The starting design is an antibody Fv that sits against an H-NS histone family protein from Rhodobacterales, touching it with both chains.

Target sequence: MADIEYEKLSLQELELMQREVKKAIISYQNRQRKVAIERMTAVAKDMGFSSLSDVIGTQLPHRHHFDIQPIYRNPENPSQICGNRGRKPLWFKELLSRGYTIEQLRIENQK

Starting design: VH: QVQLVQSGAEVKKPGSSVKVSCKASGGSSDDNTISWVRQAPGQGLEWMGSITVNYDVPNYAQKFQGRVTITADESTSTAYMELSSLRSEDTAVYYCARSWKSAFAHWGQGTLVTVSS VL: DIQMTQSPSSVSASVGDRVTITCRASQGIEYWLNWYQQKPGKAPKLLIYAADRLHSGVPSRFSGSGSGTDFTLTISSLQPEDFATYYCQQSFRGFTFGQGTKVEIK

Structure prediction before any mutation:
Amino acid sequence: MADIEYEKLSLQELELMQREVKKAIISYQNRQRKVAIERMTAVAKDMGFSSLSDVIGTQLPHRHHFDIQPIYRNPENPSQICGNRGRKPLWFKELLSRGYTIEQLRIENQK
Amino acid sequence: QVQLVQSGAEVKKPGSSVKVSCKASGGSSDDNTISWVRQAPGQGLEWMGSITVNYDVPNYAQKFQGRVTITADESTSTAYMELSSLRSEDTAVYYCARSWKSAFAHWGQGTLVTVSS
Amino acid sequence: DIQMTQSPSSVSASVGDRVTITCRASQGIEYWLNWYQQKPGKAPKLLIYAADRLHSGVPSRFSGSGSGTDFTLTISSLQPEDFATYYCQQSFRGFTFGQGTKVEIK
């Protein structure tokens, strides 16, 4: 680990270092993700599956299974939820077409 | 600050169609629903229909189903209401309104549509 | 569509009077009920949303109450500027209005 005296650096130098560290962290995470997928795929094949997706199938959430903050819920089927970002599911648009308002689909406004 | 600016007054003959525009500017909102409300001279407010602009999902009052078409162009932040097969009783001021917490907090200036022979 | 029935159709009152306007829905609408004020030649102005929530900038003499099918707008002490027509509106399914109540100052 290099000996860096941060108190002697200018604000510009500190901001540049922060940006480069953030880039390096993202790059590291992408490499680790790739390695993890390769190892899990190898394990799946050793256990007689043709691919990692054969092990997982449709049981995993499609996106954001770690970061989803549910904002909306179908009041007619409480298992149907979605967040505020991204494409809305078909049930959301179908309820709007049936006269529900966006405010009514918010979990905070449901009983 | 939200502003809704509507197209100008129109004079139409019976049997024709009218298309009124409503341009929204200012503010950002999770609820981008635009509604159309008309008011005949000396009469009350009458909801015609609504559109949730970001999802292009219209909802029409039963009275106007089949005669009204509500559309939106998200790129210009503009909603449109088209009323067909006009009759003299369609003479009214036509308002657009934008939803805020499922209420109409923002209104356009109104567009007078006159239907006469 | 949900029908909204207001009563009375008109009221004549003096400055300082308490005025009460009622609104009935043809089916349950929970708390999804709004009140508007309209003066001649102008667009309506939102007063109350969600049955009892006062919109920003609206004087505190205005209040709303009710849930389900029966709702009330109250003006606790009528002022000369309150001459207007008042509308309720359900926003449970669609956005239908009541027929209006005209408030006239004696």

Binder residues carry H: for the heavy chain or L: for the light chain, numbered sequentially along each; unprefixed residues are the target's. CDR-H2 covers target Lys88, Phe92, Leu96, Ser97 and Ile102. CDR-L3 follows the stretch from Gly99 to Gln104, CDR-L1 reaches Asn109, and H:Asp30 forms a salt bridge with Arg106.

All structures and outcomes here are computed predictions, untested by experiment. Each round edits the baseline, the best design so far, and is judged against it.

## Round 1: H:Val57

The first edit is H:valine 57 to isoleucine, in CDR-H2, where valine rests against Leu96 and Ser97. Predicted binding is about the same, so the baseline stays. Isoleucine also reaches Lys93, but H:Thr52 loses Leu96, which may cancel the gain.

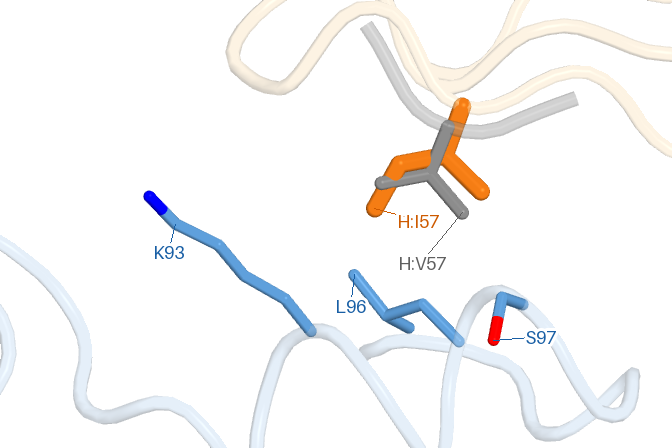
H:valine 57 to isoleucine beside Lys93, Leu96 and Ser97, with the old side chain gray, the new one orange and target residues blue. These views use one predicted model apiece and draw its polar contacts as dashes; a bond that most other predictions lack is treated as absent in the text.

## Round 2: L:Tyr31

In CDR-L1, L:tyrosine 31 to leucine replaces a residue that hydrogen-bonds to the Asn109 backbone. The variant is a comparable predicted binder and is set aside. Leucine makes no lasting target contact, suggesting that the bond contributes little.

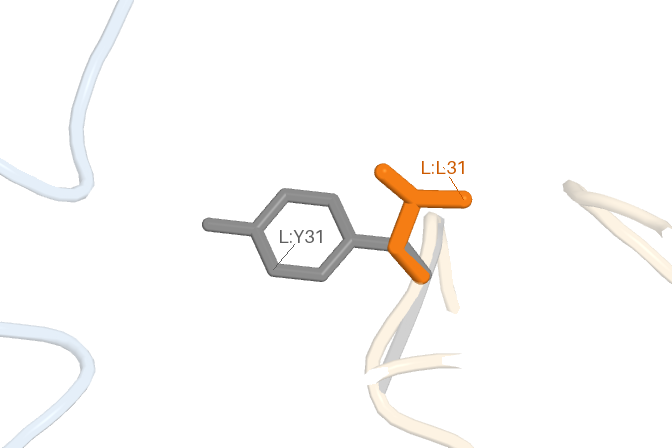
L:tyrosine 31 to leucine, with no target residue near enough to show.

## Round 3: L:Tyr31

L:tyrosine 31 to asparagine puts a small polar residue in place of that same Asn109 partner. Predicted binding again holds level, and tyrosine remains. Asparagine finds no regular partner, although L:Gly94 gains a backbone hydrogen bond with Gly99.

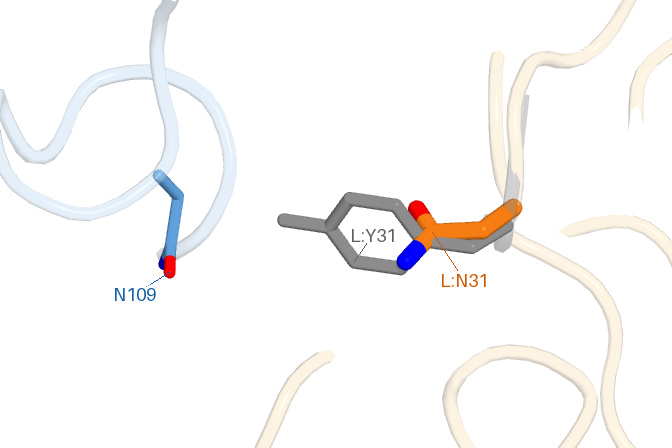
L:tyrosine 31 to asparagine, shown with Asn109.

## Round 4: H:Trp100

H:tryptophan 100 to tyrosine shrinks a CDR-H3 ring that has no consistent target contact. The result is an equivalent predicted binder, leaving the baseline unchanged. Tyrosine also stays clear of the target, and a new contact between H:Tyr55 and Ile102 brings no evident benefit.

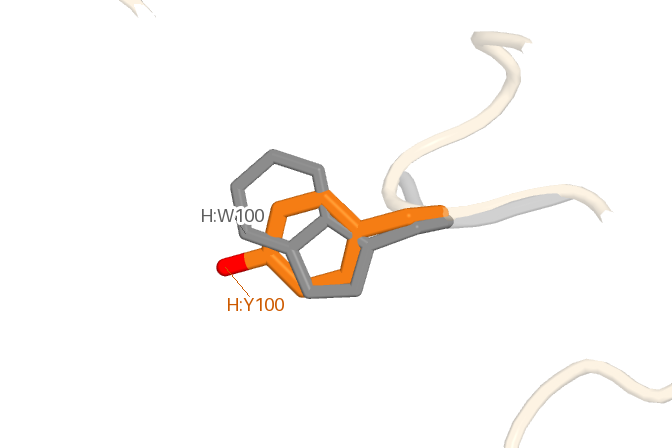
H:tryptophan 100 to tyrosine, with the target too distant to appear.

## Round 5: H:Asp31

H:aspartate 31 to isoleucine alters a CDR-H1 residue that only grazes Ile102. This is a poorer predicted binder and is dropped. Its placement is uncertain, so contacts cannot explain the loss. Possibly the loop favors a polar residue here.

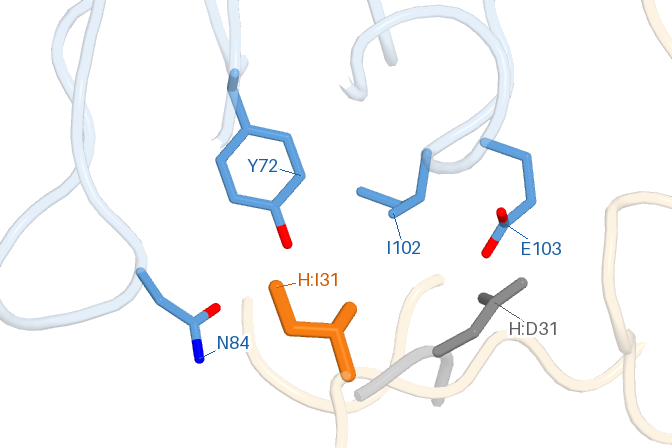
H:aspartate 31 to isoleucine, with Tyr72, Asn84, Ile102 and Glu103.

## Round 6: L:Tyr31

L:tyrosine 31 to valine swaps the ring that bonds to Asn109 for a short, branched side chain. The variant is neither a better nor a poorer predicted binder, and tyrosine stays. Like leucine and asparagine, valine does not engage the target, so this position appears tolerant.

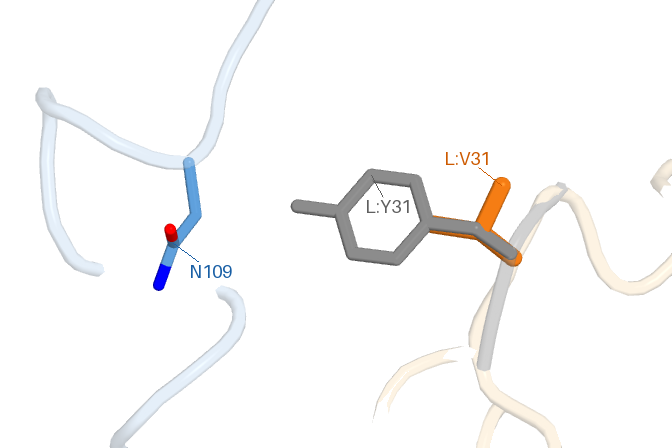
L:tyrosine 31 to valine, shown with Asn109.

## Round 7: L:Arg93

In CDR-L3, L:arginine 93 to lysine keeps the positive charge. Arginine lies along Gly99 and Tyr100 and hydrogen-bonds to Tyr100 and Gln104. Lysine gives a poorer predicted binder and is rejected.

It still touches Gly99 and Tyr100 but makes neither hydrogen bond. L:Ser91 also loses its bond to Gln104, while L:Gly94 gains one with Gly99. Arginine's broad, flat guanidinium group probably supplies bonding geometry that charge alone cannot.

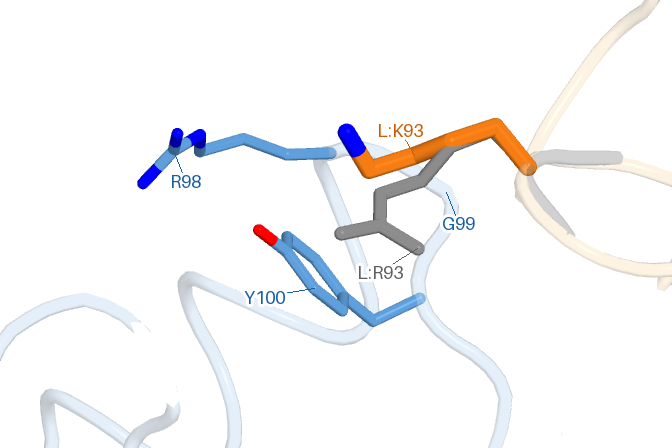
L:arginine 93 to lysine beside Arg98, Gly99 and Tyr100.

## Round 8: H:Thr52 and H:Ser99

This round combines H:threonine 52 to isoleucine with H:serine 99 to leucine. The threonine, in CDR-H2, touches Leu96 and Ile102; the serine, in CDR-H3, has no persistent target contact. Together they yield a better predicted binder, which becomes the baseline.

H:Ile52 keeps both partners, H:Leu99 remains without one, and H:Tyr55 picks up Ile102. Replacing a hydroxyl with hydrocarbon plausibly suits this hydrophobic patch, but neither edit is tried alone, so the credit cannot be divided.

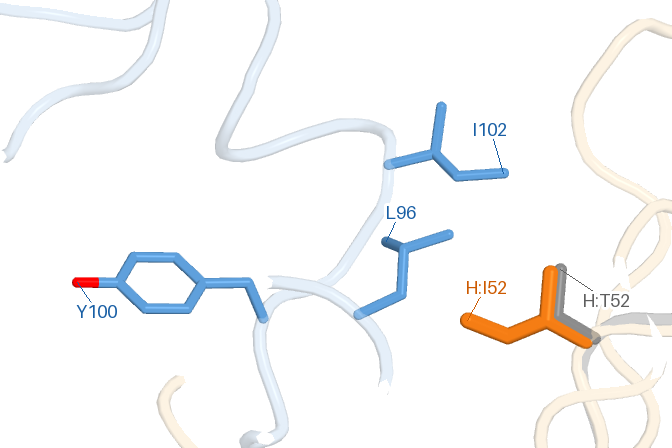
H:threonine 52 to isoleucine beside Leu96, Tyr100 and Ile102.

## Round 9: H:Ile52

H:isoleucine 52 to leucine moves the branch point of the side chain facing Leu96 and Ile102. The outcome is a far poorer predicted binder, so isoleucine stays. The complex cannot be modelled reliably. Threonine and isoleucine both branch at the beta carbon, and that shape may be what the position needs.

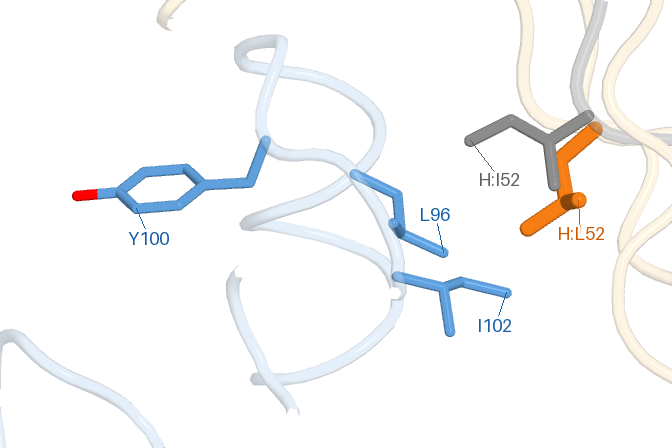
H:isoleucine 52 to leucine, with Leu96, Tyr100 and Ile102.

## Round 10: H:Val57 and L:Ser56

H:valine 57 to serine comes with L:serine 56 to glycine. The valine contacts Leu96 and Ser97, while the CDR-L2 serine holds no target contact. The pair makes a poorer predicted binder, and both edits are discarded. H:Ser57 merely brushes those residues, and L:Gly56 stays away. Lost hydrophobic contact is the likelier cause, though the glycine may contribute.

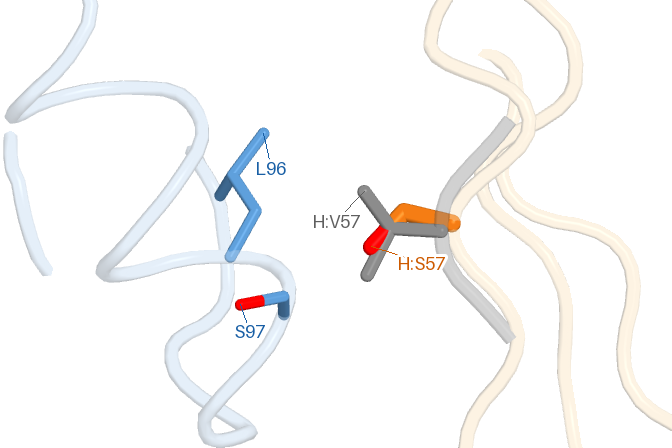
H:valine 57 to serine beside Leu96 and Ser97.

## Round 11: L:Arg93

L:arginine 93 to asparagine shortens and neutralizes the side chain that meets Gly99, Tyr100 and Gln104. A far poorer predicted binder results, and arginine is retained. No dependable binding arrangement emerges; asparagine is probably too short to stand in for arginine.

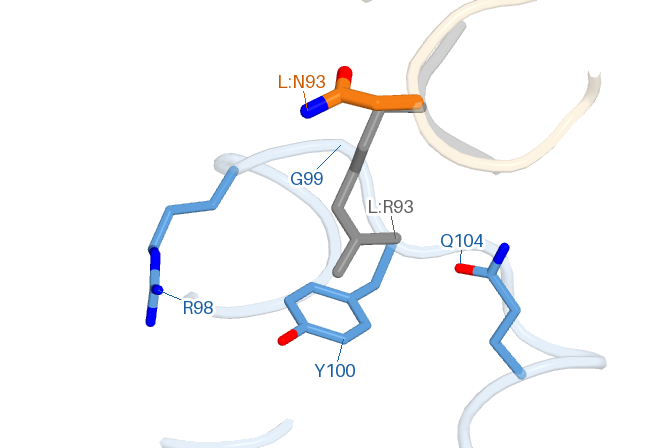
L:arginine 93 to asparagine, with Arg98, Gly99, Tyr100 and Gln104.

## Round 12: L:Ser91 and L:Arg93

L:serine 91 to glycine accompanies L:arginine 93 to glycine. The serine's backbone bonds to Gln104, and the arginine contacts Gly99, Tyr100 and Gln104. This variant is a much poorer predicted binder and goes no further. Its position on the target is unresolved. Losing arginine could be enough, given the earlier replacements, and the glycines may also loosen CDR-L3.

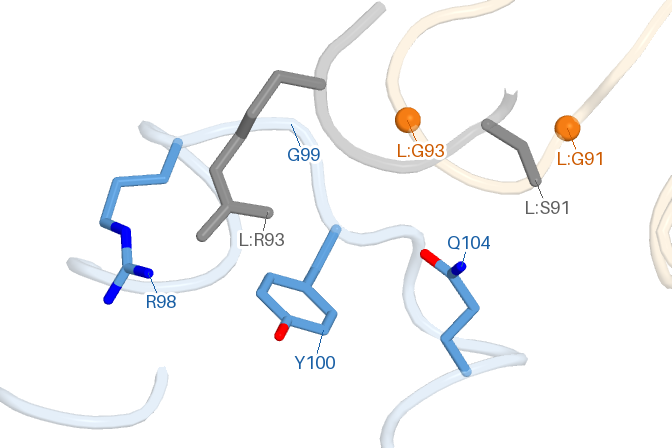
L:serine 91 to glycine and L:arginine 93 to glycine, with Arg98, Gly99, Tyr100 and Gln104.

## Round 13: L:Phe92

L:phenylalanine 92 to histidine changes a CDR-L3 residue whose backbone bonds to Gln104. Predicted binding is essentially unchanged, and the baseline stands. Histidine preserves the bond, presumably because it does not involve the ring.

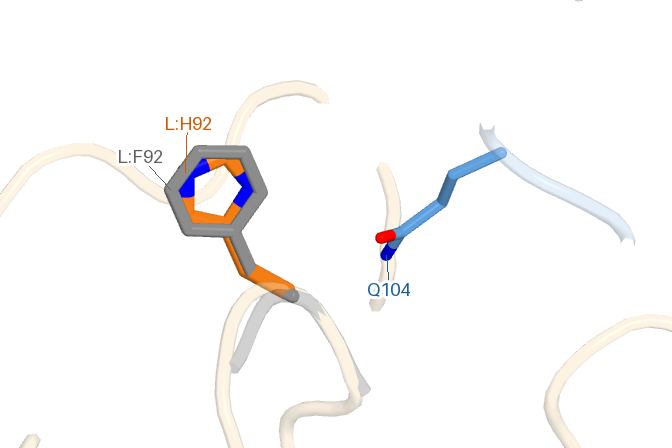
L:phenylalanine 92 to histidine beside Gln104.

## Round 14: H:Val57

H:valine 57 to isoleucine returns, now with H:Ile52 and H:Leu99 present. Valine still touches Leu96 and Ser97. This time the variant is a better predicted binder and becomes the baseline.

Isoleucine again adds Lys93, but now position H:52 keeps its hold on Leu96. That may explain the difference from round 1: an edit's value can depend on its neighbors.

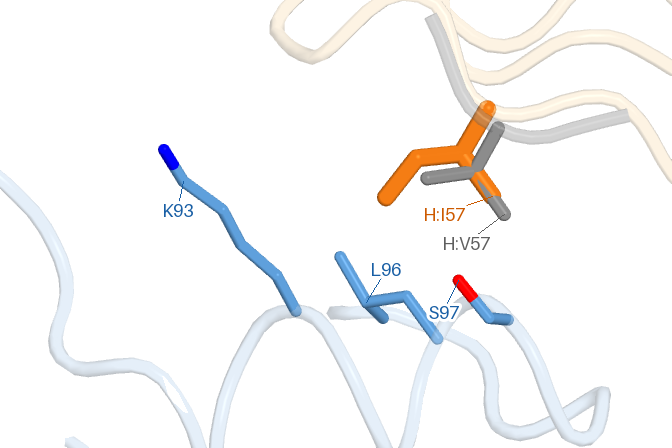
H:valine 57 to isoleucine beside Lys93, Leu96 and Ser97.

## Round 15: H:Tyr55

H:tyrosine 55 to glycine removes a CDR-H2 ring that spans Lys88, Phe92, Lys93, Leu96 and Ile102. The variant is a far poorer predicted binder, so tyrosine is kept. The model gives no trustworthy placement, probably because glycine leaves this broad, largely nonpolar surface uncovered.

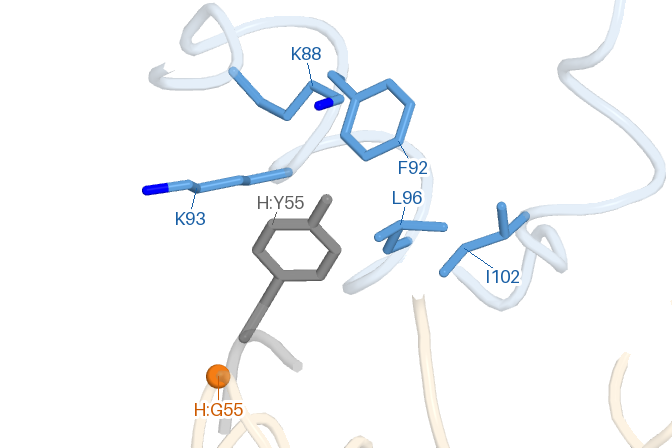
H:tyrosine 55 to glycine, with Lys88, Phe92, Lys93, Leu96 and Ile102.

## Round 16: L:Gly94

L:glycine 94 to tyrosine adds a ring where CDR-L3 only skims Gly99. It produces a better predicted binder and is carried forward.

Tyrosine lies against Arg98 and Gly99, hydrogen-bonds to the Ser97 backbone, and pairs its own backbone with that of Gly99. H:Ser102 also settles against Thr101. L:Arg93 gives up its Gly99 contact and Gln104 bond, but the added surface and bonds apparently outweigh this.

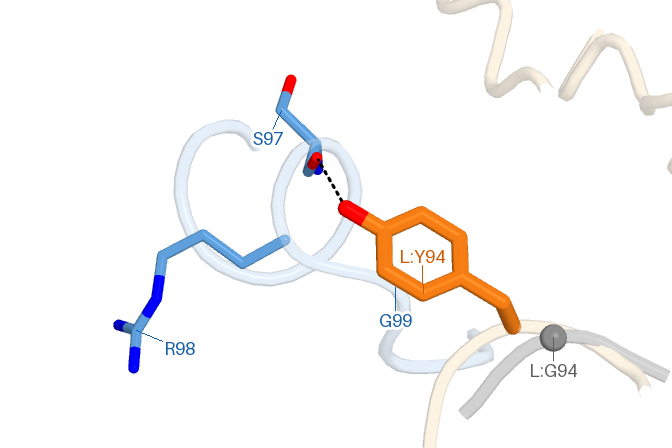
L:glycine 94 to tyrosine beside Ser97, Arg98 and Gly99.

## What the target favors

The best design carries H:Ile52, H:Ile57, H:Leu99 and L:Tyr94. It is a far better predicted binder than the start, with a confidently modelled interface.

Final design: VH: QVQLVQSGAEVKKPGSSVKVSCKASGGSSDDNTISWVRQAPGQGLEWMGSIIVNYDIPNYAQKFQGRVTITADESTSTAYMELSSLRSEDTAVYYCARLWKSAFAHWGQGTLVTVSS VL: DIQMTQSPSSVSASVGDRVTITCRASQGIEYWLNWYQQKPGKAPKLLIYAADRLHSGVPSRFSGSGSGTDFTLTISSLQPEDFATYYCQQSFRYFTFGQGTKVEIK

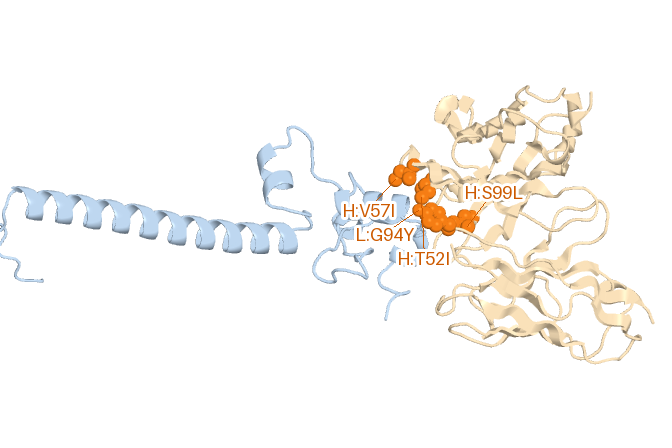
The whole final complex, with the target pale blue, the binder pale orange and the changed side chains as orange spheres.

The predictions favor hydrophobic cover over target Phe92, Lys93, Leu96 and Ile102: a large ring at H:55, and beta-branched isoleucine at H:52 and H:57. Along Ser97 to Tyr100, they favor side chains that both lie against the surface and hydrogen-bond, namely L:Arg93 and L:Tyr94.

Around these, the backbones of L:Ser91 and L:Phe92 hold Gln104, and L:Trp32 covers Glu103, Gln104 and Asn109. H:Leu99, H:Ser102 and L:Phe95 surround Thr101, while H:Lys101 forms a salt bridge with Glu103. The individual value of these contacts is not established.

Positions L:31, L:92 and H:100 accept the replacements tried without predicted gain. The predictions argue against shortening L:Arg93, stripping the H:Tyr55 ring, placing leucine at H:52 or isoleucine at H:31, and, less certainly, shrinking H:57 to serine.